The binder, an antibody Fv, covers a mixed surface on a YCII-related domain-containing protein: a helical stretch near the N-terminus, where acidic and hydrophobic side chains lie close together, and the neighbouring loops and strand residues. All structures and binding effects described here are computed, and experiments would be needed to confirm them.

Target sequence: MKYLILMQVDPTVLENLTDDQQKSIMDGHAAFMAEIKASGEMLSTHALGDPSQTTTVRARGGKPEVLDGPYAETKEFMGGYYLIDVESKDRAVELARKIPDASIDGLALEVRPVMFSDGEPV

Starting binder: VH: EVQLVQSGAEVKKPGSSVKVSCKASGGTLYYYAVSWVRQAPGQGLEWMGAIVQYADITNYAQKFQGRVTITADESTSTAYMELSSLRSEDTAVYYCARSRPVTSRLKYWGQGTLVTVSS VL: NFMLTQPHSVSESPGKTVTISCTRSSGSIRGGYLQWYQQRPGSAPTTVIYEGSNRPSGVPDRFSGSIDSSSNSASLTISGLKTEDEADYYCQSAGEEIYSKIFGGGTKLTVL

This is the structural model for those sequences.
Amino acid sequence: MKYLILMQVDPTVLENLTDDQQKSIMDGHAAFMAEIKASGEMLSTHALGDPSQTTTVRARGGKPEVLDGPYAETKEFMGGYYLIDVESKDRAVELARKIPDASIDGLALEVRPVMFSDGEPV
Amino acid sequence: EVQLVQSGAEVKKPGSSVKVSCKASGGTLYYYAVSWVRQAPGQGLEWMGAIVQYADITNYAQKFQGRVTITADESTSTAYMELSSLRSEDTAVYYCARSRPVTSRLKYWGQGTLVTVSS
Amino acid sequence: NFMLTQPHSVSESPGKTVTISCTRSSGSIRGGYLQWYQQRPGSAPTTVIYEGSNRPSGVPDRFSGSIDSSSNSASLTISGLKTEDEADYYCQSAGEEIYSKIFGGGTKLTVL
């Protein structure tokens, strides 16, 4: 069963992290990736750029319109994700608890089932 | 507290190169973006490029592409900017600055390095 | 790339309020990606506002930032002006390429 683990980020929390916290997050993600690669549960992961670098394509009058910036202005943004293939939802949640973000107030992980997939993990 | 300490002022001839260092104390550069920003006398701030060492990414402003090289050494917590084919209009104060990779604020700045290009 | 346009200079008397504008030439201005720096002569810039409206620790609450989407601009407002506020002020946004930065042209604030 495939799940997407979404990393939700409050940018003010990031701004206030200590250098030790930053190191622990980066090293913790590296350790987590190594673990789920070894178990064969990780299909892909991507970190995303600053939301200000977003281009939005939306419908206006039934036609595509191109706008600079994100579609919605929100306090939090999605900073990246893990795509995993696991035996159960309980296992997906167990993996999400191992991600460093789960232990930092103001950061969050959303675990969402994948309903359709196409393409090969890189 | 994190401090960025840059190498001393330099006087260079046109056509030569300069390499400015930026050393972090009380912190690290490896997990962050390090930008180089210059300021000509009486002029504004101009972003030259950045390195994100943990991601092995270097990006340069188009104006400096081909003349600037930004590198870093994790073991010494030092970033470097080398500018080649120097001209008189390259006379400026050169700053290093540290930001988080996913946010845009340049939070910590070095003291600046004056590079004077004169014949 | 886009440009950030600031007035070249502004002046105001001590105790009064000044507003420095920063207008983005193309694409929408977003407060969550916009910084304001103060720079005194001979010194490196220091942050007075980050992510549109947040103040770093130690910056007085008389400094404030705002976004006006209708004019595609940001503003730095300094109330209760003091002579020590006399400096150059720069707005800065993330650029269009990864890790790139775009600076406004700078505004010289004179406190008369």

Numbering runs sequentially along each chain and follows no antibody scheme. Binder residues are labelled heavy or light. Each trial is compared with the incumbent, the best design so far.

## Trial 1: heavy 103, 105 and 107

In CDR-H3, heavy Thr103 to Lys, Arg105 to Asn and Lys107 to Tyr together underperform the starting design in silico by a wide margin. Originally, the threonine rests on target Leu14, the arginine forms a salt bridge with target Glu15, and the lysine hydrogen-bonds to that glutamate's backbone. The variant cannot be placed reliably on the target, so its contacts are unknown and no single swap can be blamed.

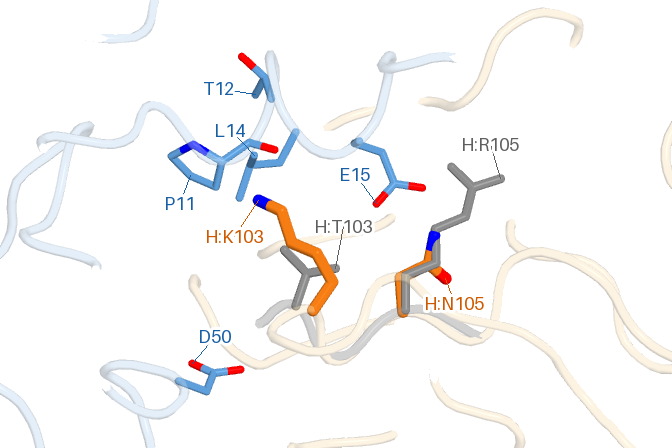
Heavy Thr103 to Lys and Arg105 to Asn are overlaid on the earlier pose near target Leu14 and Glu15, with old side chains gray, new ones orange and target residues blue. The close-ups each come from a single predicted structure, whose polar contacts are dashed; only those that persist from model to model count as bonds in the text.

## Trial 2: heavy 103 and 105, light 54

Heavy Thr103 to Leu, heavy Arg105 to Asn and light Asn54 to Tyr outperform the starting design in silico, and all are carried forward. Where threonine lay against target Leu14, leucine also reaches target Pro11, Glu15 and Phe77. Heavy Asn105 replaces the salt bridge to Glu15 with a hydrogen bond, and light Tyr54 in CDR-L2 settles against target Thr12, which the asparagine only grazed. Fuller coverage of a largely nonpolar patch plausibly helps, though this trial cannot apportion the credit.

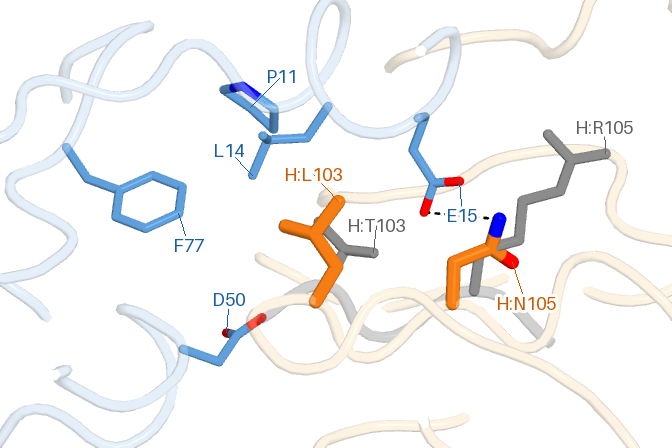
Heavy Thr103 to Leu and Arg105 to Asn are shown with target Pro11, Leu14, Glu15 and Phe77.

## Trial 3: heavy 102

Heavy Val102 to Ile ties with the incumbent in silico and is not kept. The larger CDR-H3 side chain turns glancing contacts with target Leu14 and Phe77 into closer packing, yet the added contact brings no predicted advantage.

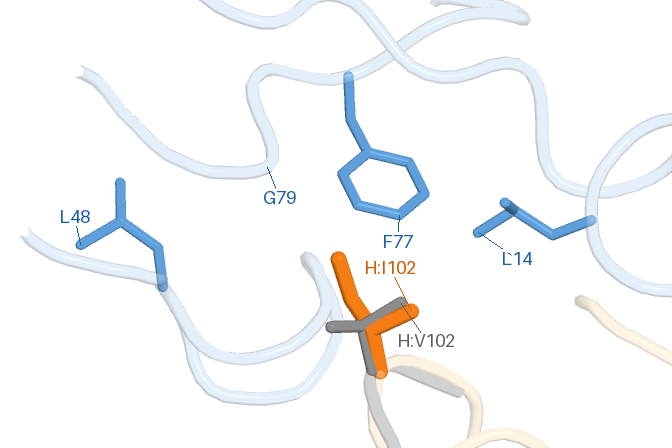
Heavy Val102 to Ile is shown beside target Leu14, Leu48 and Phe77.

## Trial 4: heavy 32 and 101, light 54 and 94

Combining heavy Tyr32 to Gly, heavy Pro101 to Leu, light Tyr54 to Phe and light Ala94 to Ser gives a variant that underperforms in silico. Glycine removes the CDR-H1 ring that lay against target Asp19 and Gln22, along with its hydrogen bond to Asp19. Heavy Leu101, like the proline, only brushes Gln22. Light Phe54 keeps target Thr12 and adds Lys75, while light Ser94 gains a hydrogen bond to target Asp50. The missing ring may outweigh these gains, but its effect is not isolated.

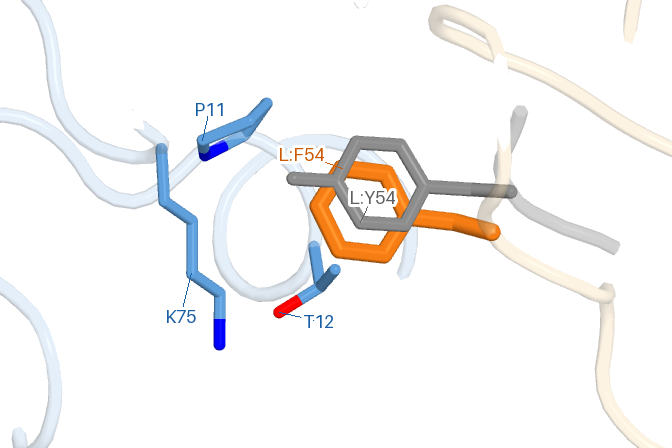
Light Tyr54 to Phe appears with target Pro11, Thr12 and Lys75.

## Trial 5: heavy 32, 102 and 105

With heavy Tyr32 to Phe, Val102 to Phe and Asn105 to Ile, the design runs level in silico, and the incumbent stays. Heavy Phe32 retains its packing but loses the hydrogen bond to target Asp19. Heavy Phe102 skims more of the target without settling on it, and heavy Ile105 trades a hydrogen bond to target Glu15 for packing. Heavy Lys107 gains a salt bridge to Glu15, so gains and losses may cancel.

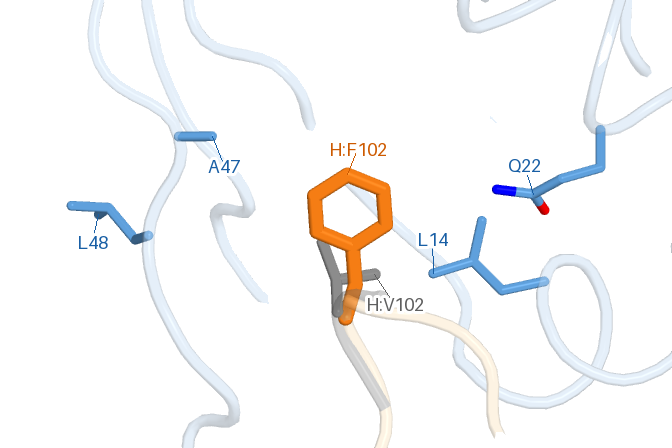
Heavy Val102 to Phe is drawn near target Leu14, Gln22, Ala47 and Leu48.

## Trial 6: heavy 100

Heavy Arg100 to Asn, in CDR-H3, outperforms the incumbent in silico and is carried forward. Arginine lay along target Leu14, Glu15 and Leu17, hydrogen-bonding to their backbones and to target Gln22. Asparagine keeps only the Gln22 bond, but heavy Val102 now presses against target Leu14 and Phe77. Perhaps the shorter, neutral side chain lets the loop seat better, or costs less to remove from water. A residue rich in contacts can still be worth replacing.

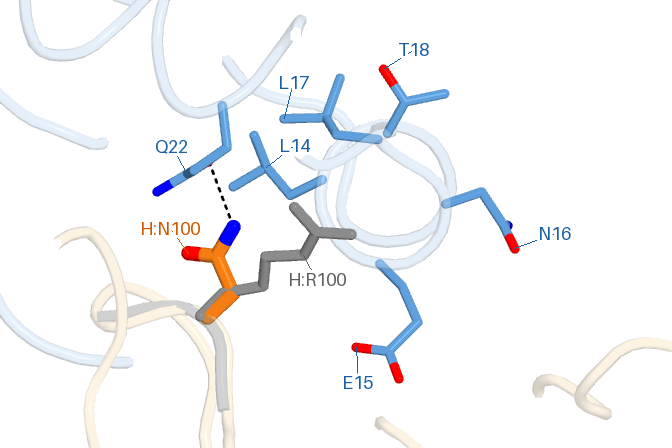
Heavy Arg100 to Asn is shown with target Leu14, Glu15, Leu17 and Gln22.

## Trial 7: heavy 103

Swapping heavy Leu103 to Gln underperforms in silico. Glutamine hydrogen-bonds to the backbones of target Pro11 and Glu15 and still meets Leu14, but gives up leucine's packing against Pro11, Glu15 and Phe77. Heavy Val102 also loosens from the same patch. This lone swap suggests that nonpolar coverage is worth more here than added hydrogen bonds.

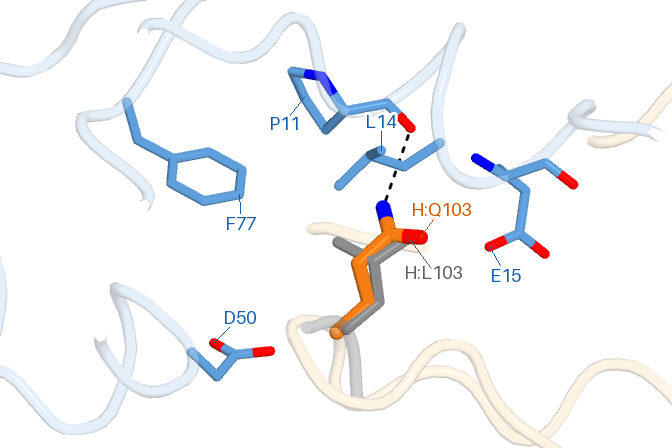
Heavy Leu103 to Gln sits among target Pro11, Leu14, Glu15 and Phe77.

## Trial 8: heavy 104 and 107, light 51

Heavy Ser104 to Arg, heavy Lys107 to Leu and light Glu51 to Asp greatly underperform the incumbent in silico. The arginine forms a salt bridge with target Asp50, which serine scarcely reached, and shortening light Glu51 removes a like-charge approach to that aspartate. However, leucine loses the lysine's hydrogen bond to the target Glu15 backbone, and packing is lost elsewhere at target Glu15 and Gln53. These losses may contribute, but the contacts do not readily explain so large a drop.

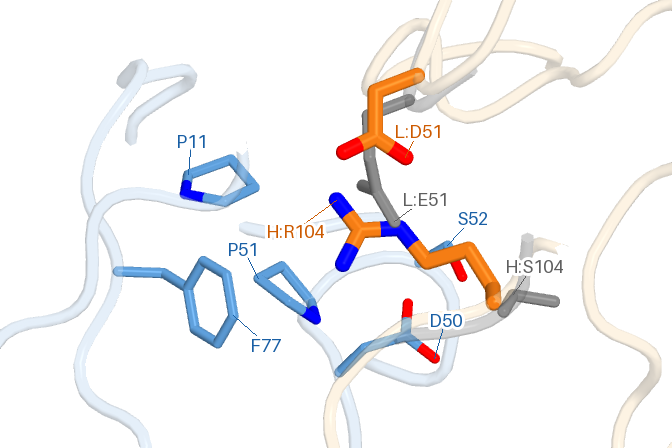
Heavy Ser104 to Arg and light Glu51 to Asp appear near target Pro11, Asp50 and Ser52.

## Trial 9: heavy 101

On its own, heavy Pro101 to Leu matches the incumbent in silico, so proline stays. Leucine reaches from CDR-H3 to target Met26, whereas proline only grazed target Gln22. Other changes may offset this: heavy Tyr31 loses its packing against target Asp27, and heavy Asn100 shifts its hydrogen bond from target Gln22 to Glu15.

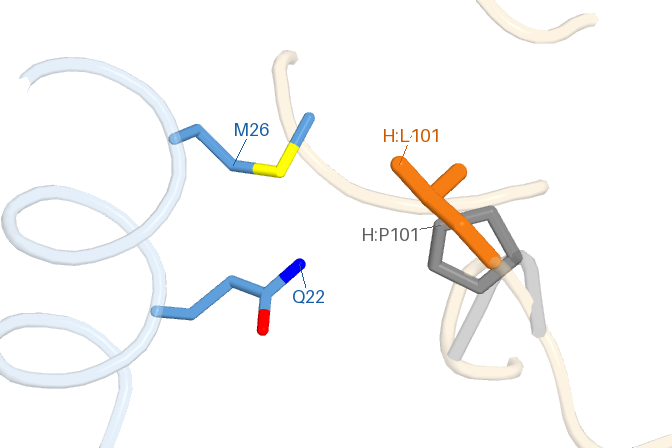
Heavy Pro101 to Leu is drawn with target Gln22 and Met26.

## Trial 10: heavy 55 and 104, light 28 and 96

A variant carrying heavy Ala55 to Tyr, heavy Ser104 to Asn, light Ser28 to Asn and light Glu96 to Asp outperforms in silico and becomes the incumbent. In CDR-H2, tyrosine lies against target Met26, where alanine made no lasting contact. Light Asn28 preserves a backbone hydrogen bond to target Asp68, while heavy Asn104 and light Asp96 remain peripheral. Heavy Asn100 also gains a bond to the target Leu14 backbone. Aromatic rings pair well with methionine, making the tyrosine a plausible contributor, but the improvement belongs to the group.

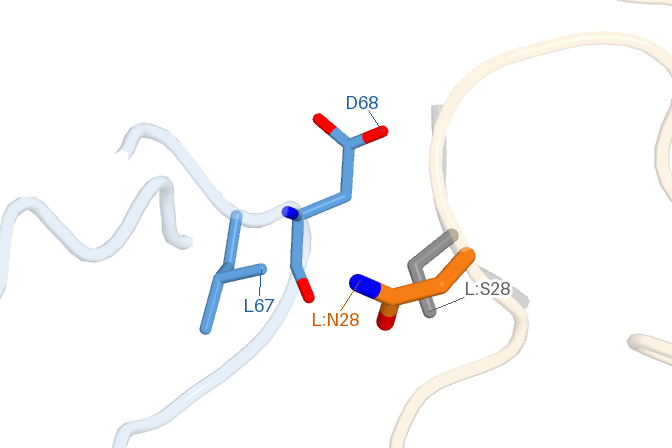
Light Ser28 to Asn is shown beside target Leu67 and Asp68.

## Trial 11: heavy 32

Heavy Tyr32 to Phe performs on a par with the incumbent in silico and is not adopted. The ring still covers target Asp19 and Gln22, while the hydrogen bond to Asp19 disappears with the hydroxyl. Read alongside the glycine in trial 4, this suggests that the ring matters more than the hydroxyl.

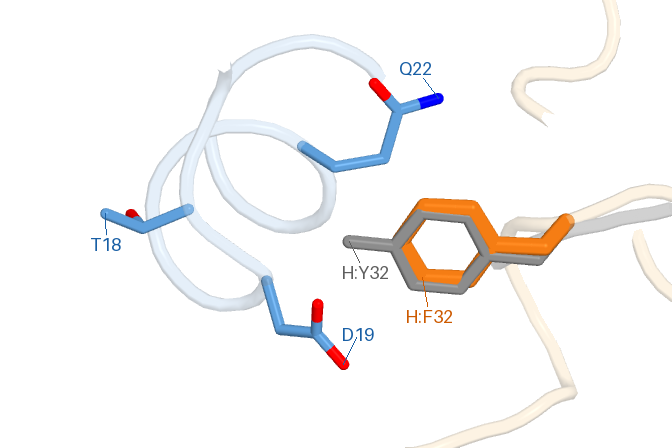
Heavy Tyr32 to Phe appears with target Thr18, Asp19 and Gln22.

## Trial 12: heavy 31 and 107, light 97

Together, heavy Tyr31 to Asp, heavy Lys107 to Ser and light Glu97 to Asp underperform in silico. In CDR-H1, aspartate loses tyrosine's packing against target Lys23 and Asp27, and puts a negative charge beside Asp27 where there was a hydrogen bond. Serine hydrogen-bonds to target Glu15 but lacks lysine's packing, and light Asp97 keeps the backbone bond to target Gln53. Repulsion and reduced packing are both plausible causes.

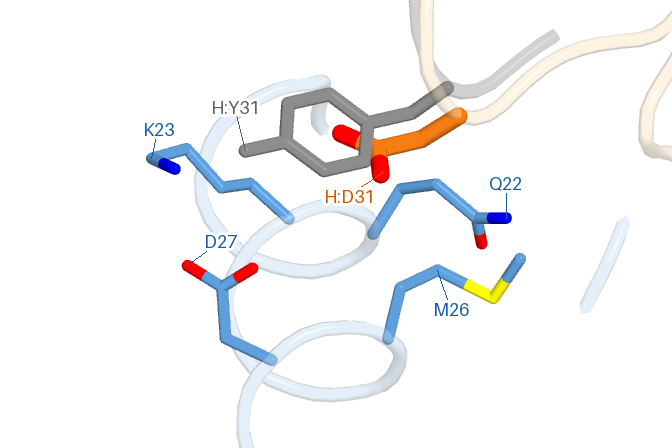
Heavy Tyr31 to Asp is drawn with target Gln22, Lys23, Met26 and Asp27.

## Trial 13: light 50

The framework swap light Tyr50 to Ile underperforms in silico. Both side chains rest against target Glu15. Nearby, heavy Asn105 loses its packing on that glutamate while heavy Lys107 gains a salt bridge to it, so the contacts offer no clear explanation.

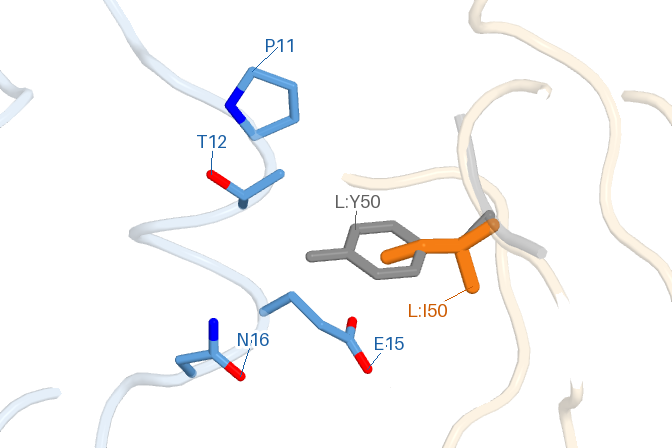
Light Tyr50 to Ile is shown near target Pro11, Thr12, Glu15 and Asn16.

## Trial 14: heavy 55, 100 and 107

With heavy Tyr55 to Ala, Asn100 to Arg and Lys107 to Ser, the design underperforms in silico. Alanine gives up target Met26, and serine hardly reaches target Glu15. Arginine recovers its backbone bonds, but heavy Val102 loses its packing against target Leu14, echoing trial 6 in reverse. CDR-L3 also loses hydrogen bonds to target Gln53. Any of the swaps could contribute.

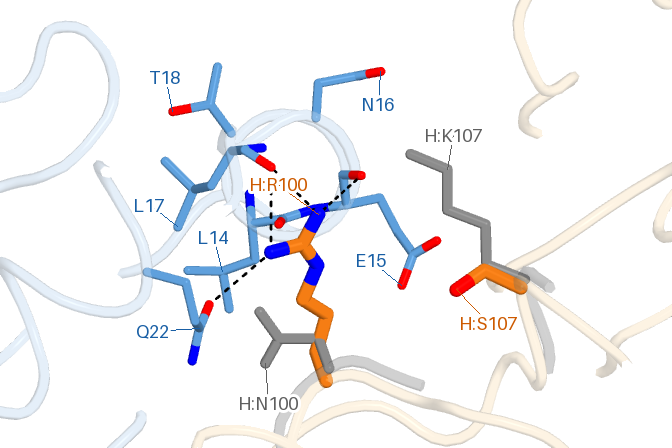
Heavy Asn100 to Arg and Lys107 to Ser appear with target Leu14, Glu15, Leu17 and Gln22.

## Trial 15: light 33

Light Tyr33 to Ser, in CDR-L1, underperforms the incumbent in silico. Tyrosine spans target Pro51, Ser52 and Pro70, whereas serine only brushes Ser52. Heavy Val102 also slips from target Leu14 and Phe77. Proline rings make good partners for an aromatic face, and a new salt bridge from light Arg30 to target Glu73 apparently cannot compensate.

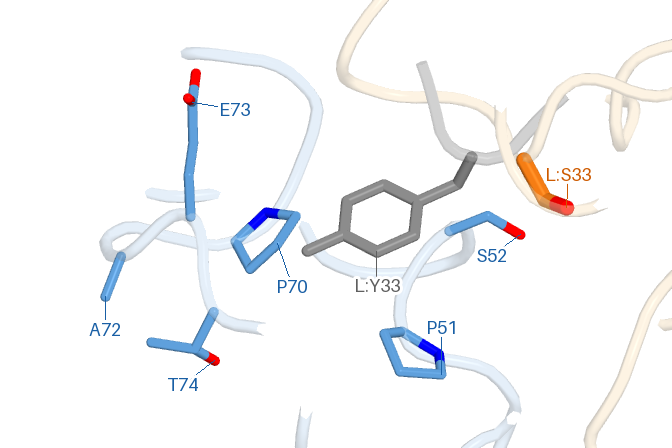
Light Tyr33 to Ser is drawn beside target Pro51, Ser52 and Pro70.

## What the predictions favor

The best design overall comes from trial 10, and it far outperforms the start in silico. It carries heavy Tyr55, Asn100, Leu103, Asn104 and Asn105, with light Asn28, Tyr54 and Asp96.

Final binder: VH: EVQLVQSGAEVKKPGSSVKVSCKASGGTLYYYAVSWVRQAPGQGLEWMGAIVQYYDITNYAQKFQGRVTITADESTSTAYMELSSLRSEDTAVYYCARSNPVLNNLKYWGQGTLVTVSS VL: NFMLTQPHSVSESPGKTVTISCTRSSGNIRGGYLQWYQQRPGSAPTTVIYEGSYRPSGVPDRFSGSIDSSSNSASLTISGLKTEDEADYYCQSAGDEIYSKIFGGGTKLTVL

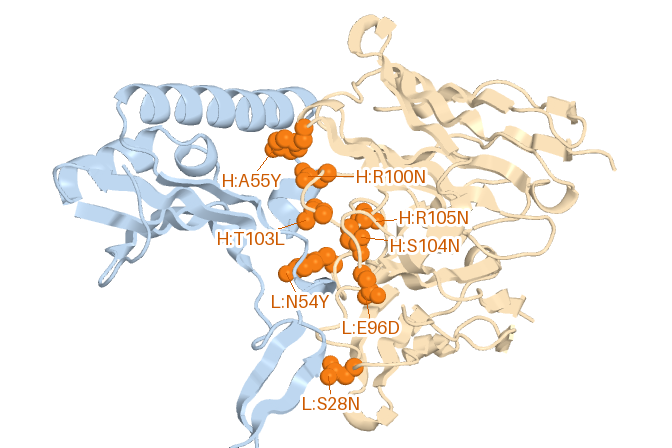
The final complex shows the target in pale blue and the binder in pale orange, with side chains that differ from the start as orange spheres.

The predictions favor a CDR-H3 that covers target Pro11, Leu14 and Phe77 with nonpolar side chains: leucine at heavy 103, supported by a hydrophobic residue at heavy 102, where going larger than valine shows no benefit. Single swaps also support asparagine over arginine at heavy 100, and tyrosine at light 33 and light 50.

Grouped swaps point more tentatively to aromatic rings at heavy 31, 32 and 55, along the target helix from Asp19 to Asp27, and at light 54 beside target Thr12. Lysine at heavy 107 seems worth keeping near target Glu15, since every variant replacing it underperforms in silico, though none changes it alone.

The predictions disfavor a polar residue at heavy 103, small replacements for interface rings and, probably, a negative charge beside target Asp27. On this surface, they generally favor preserving close packing over trading it for another hydrogen bond or salt bridge.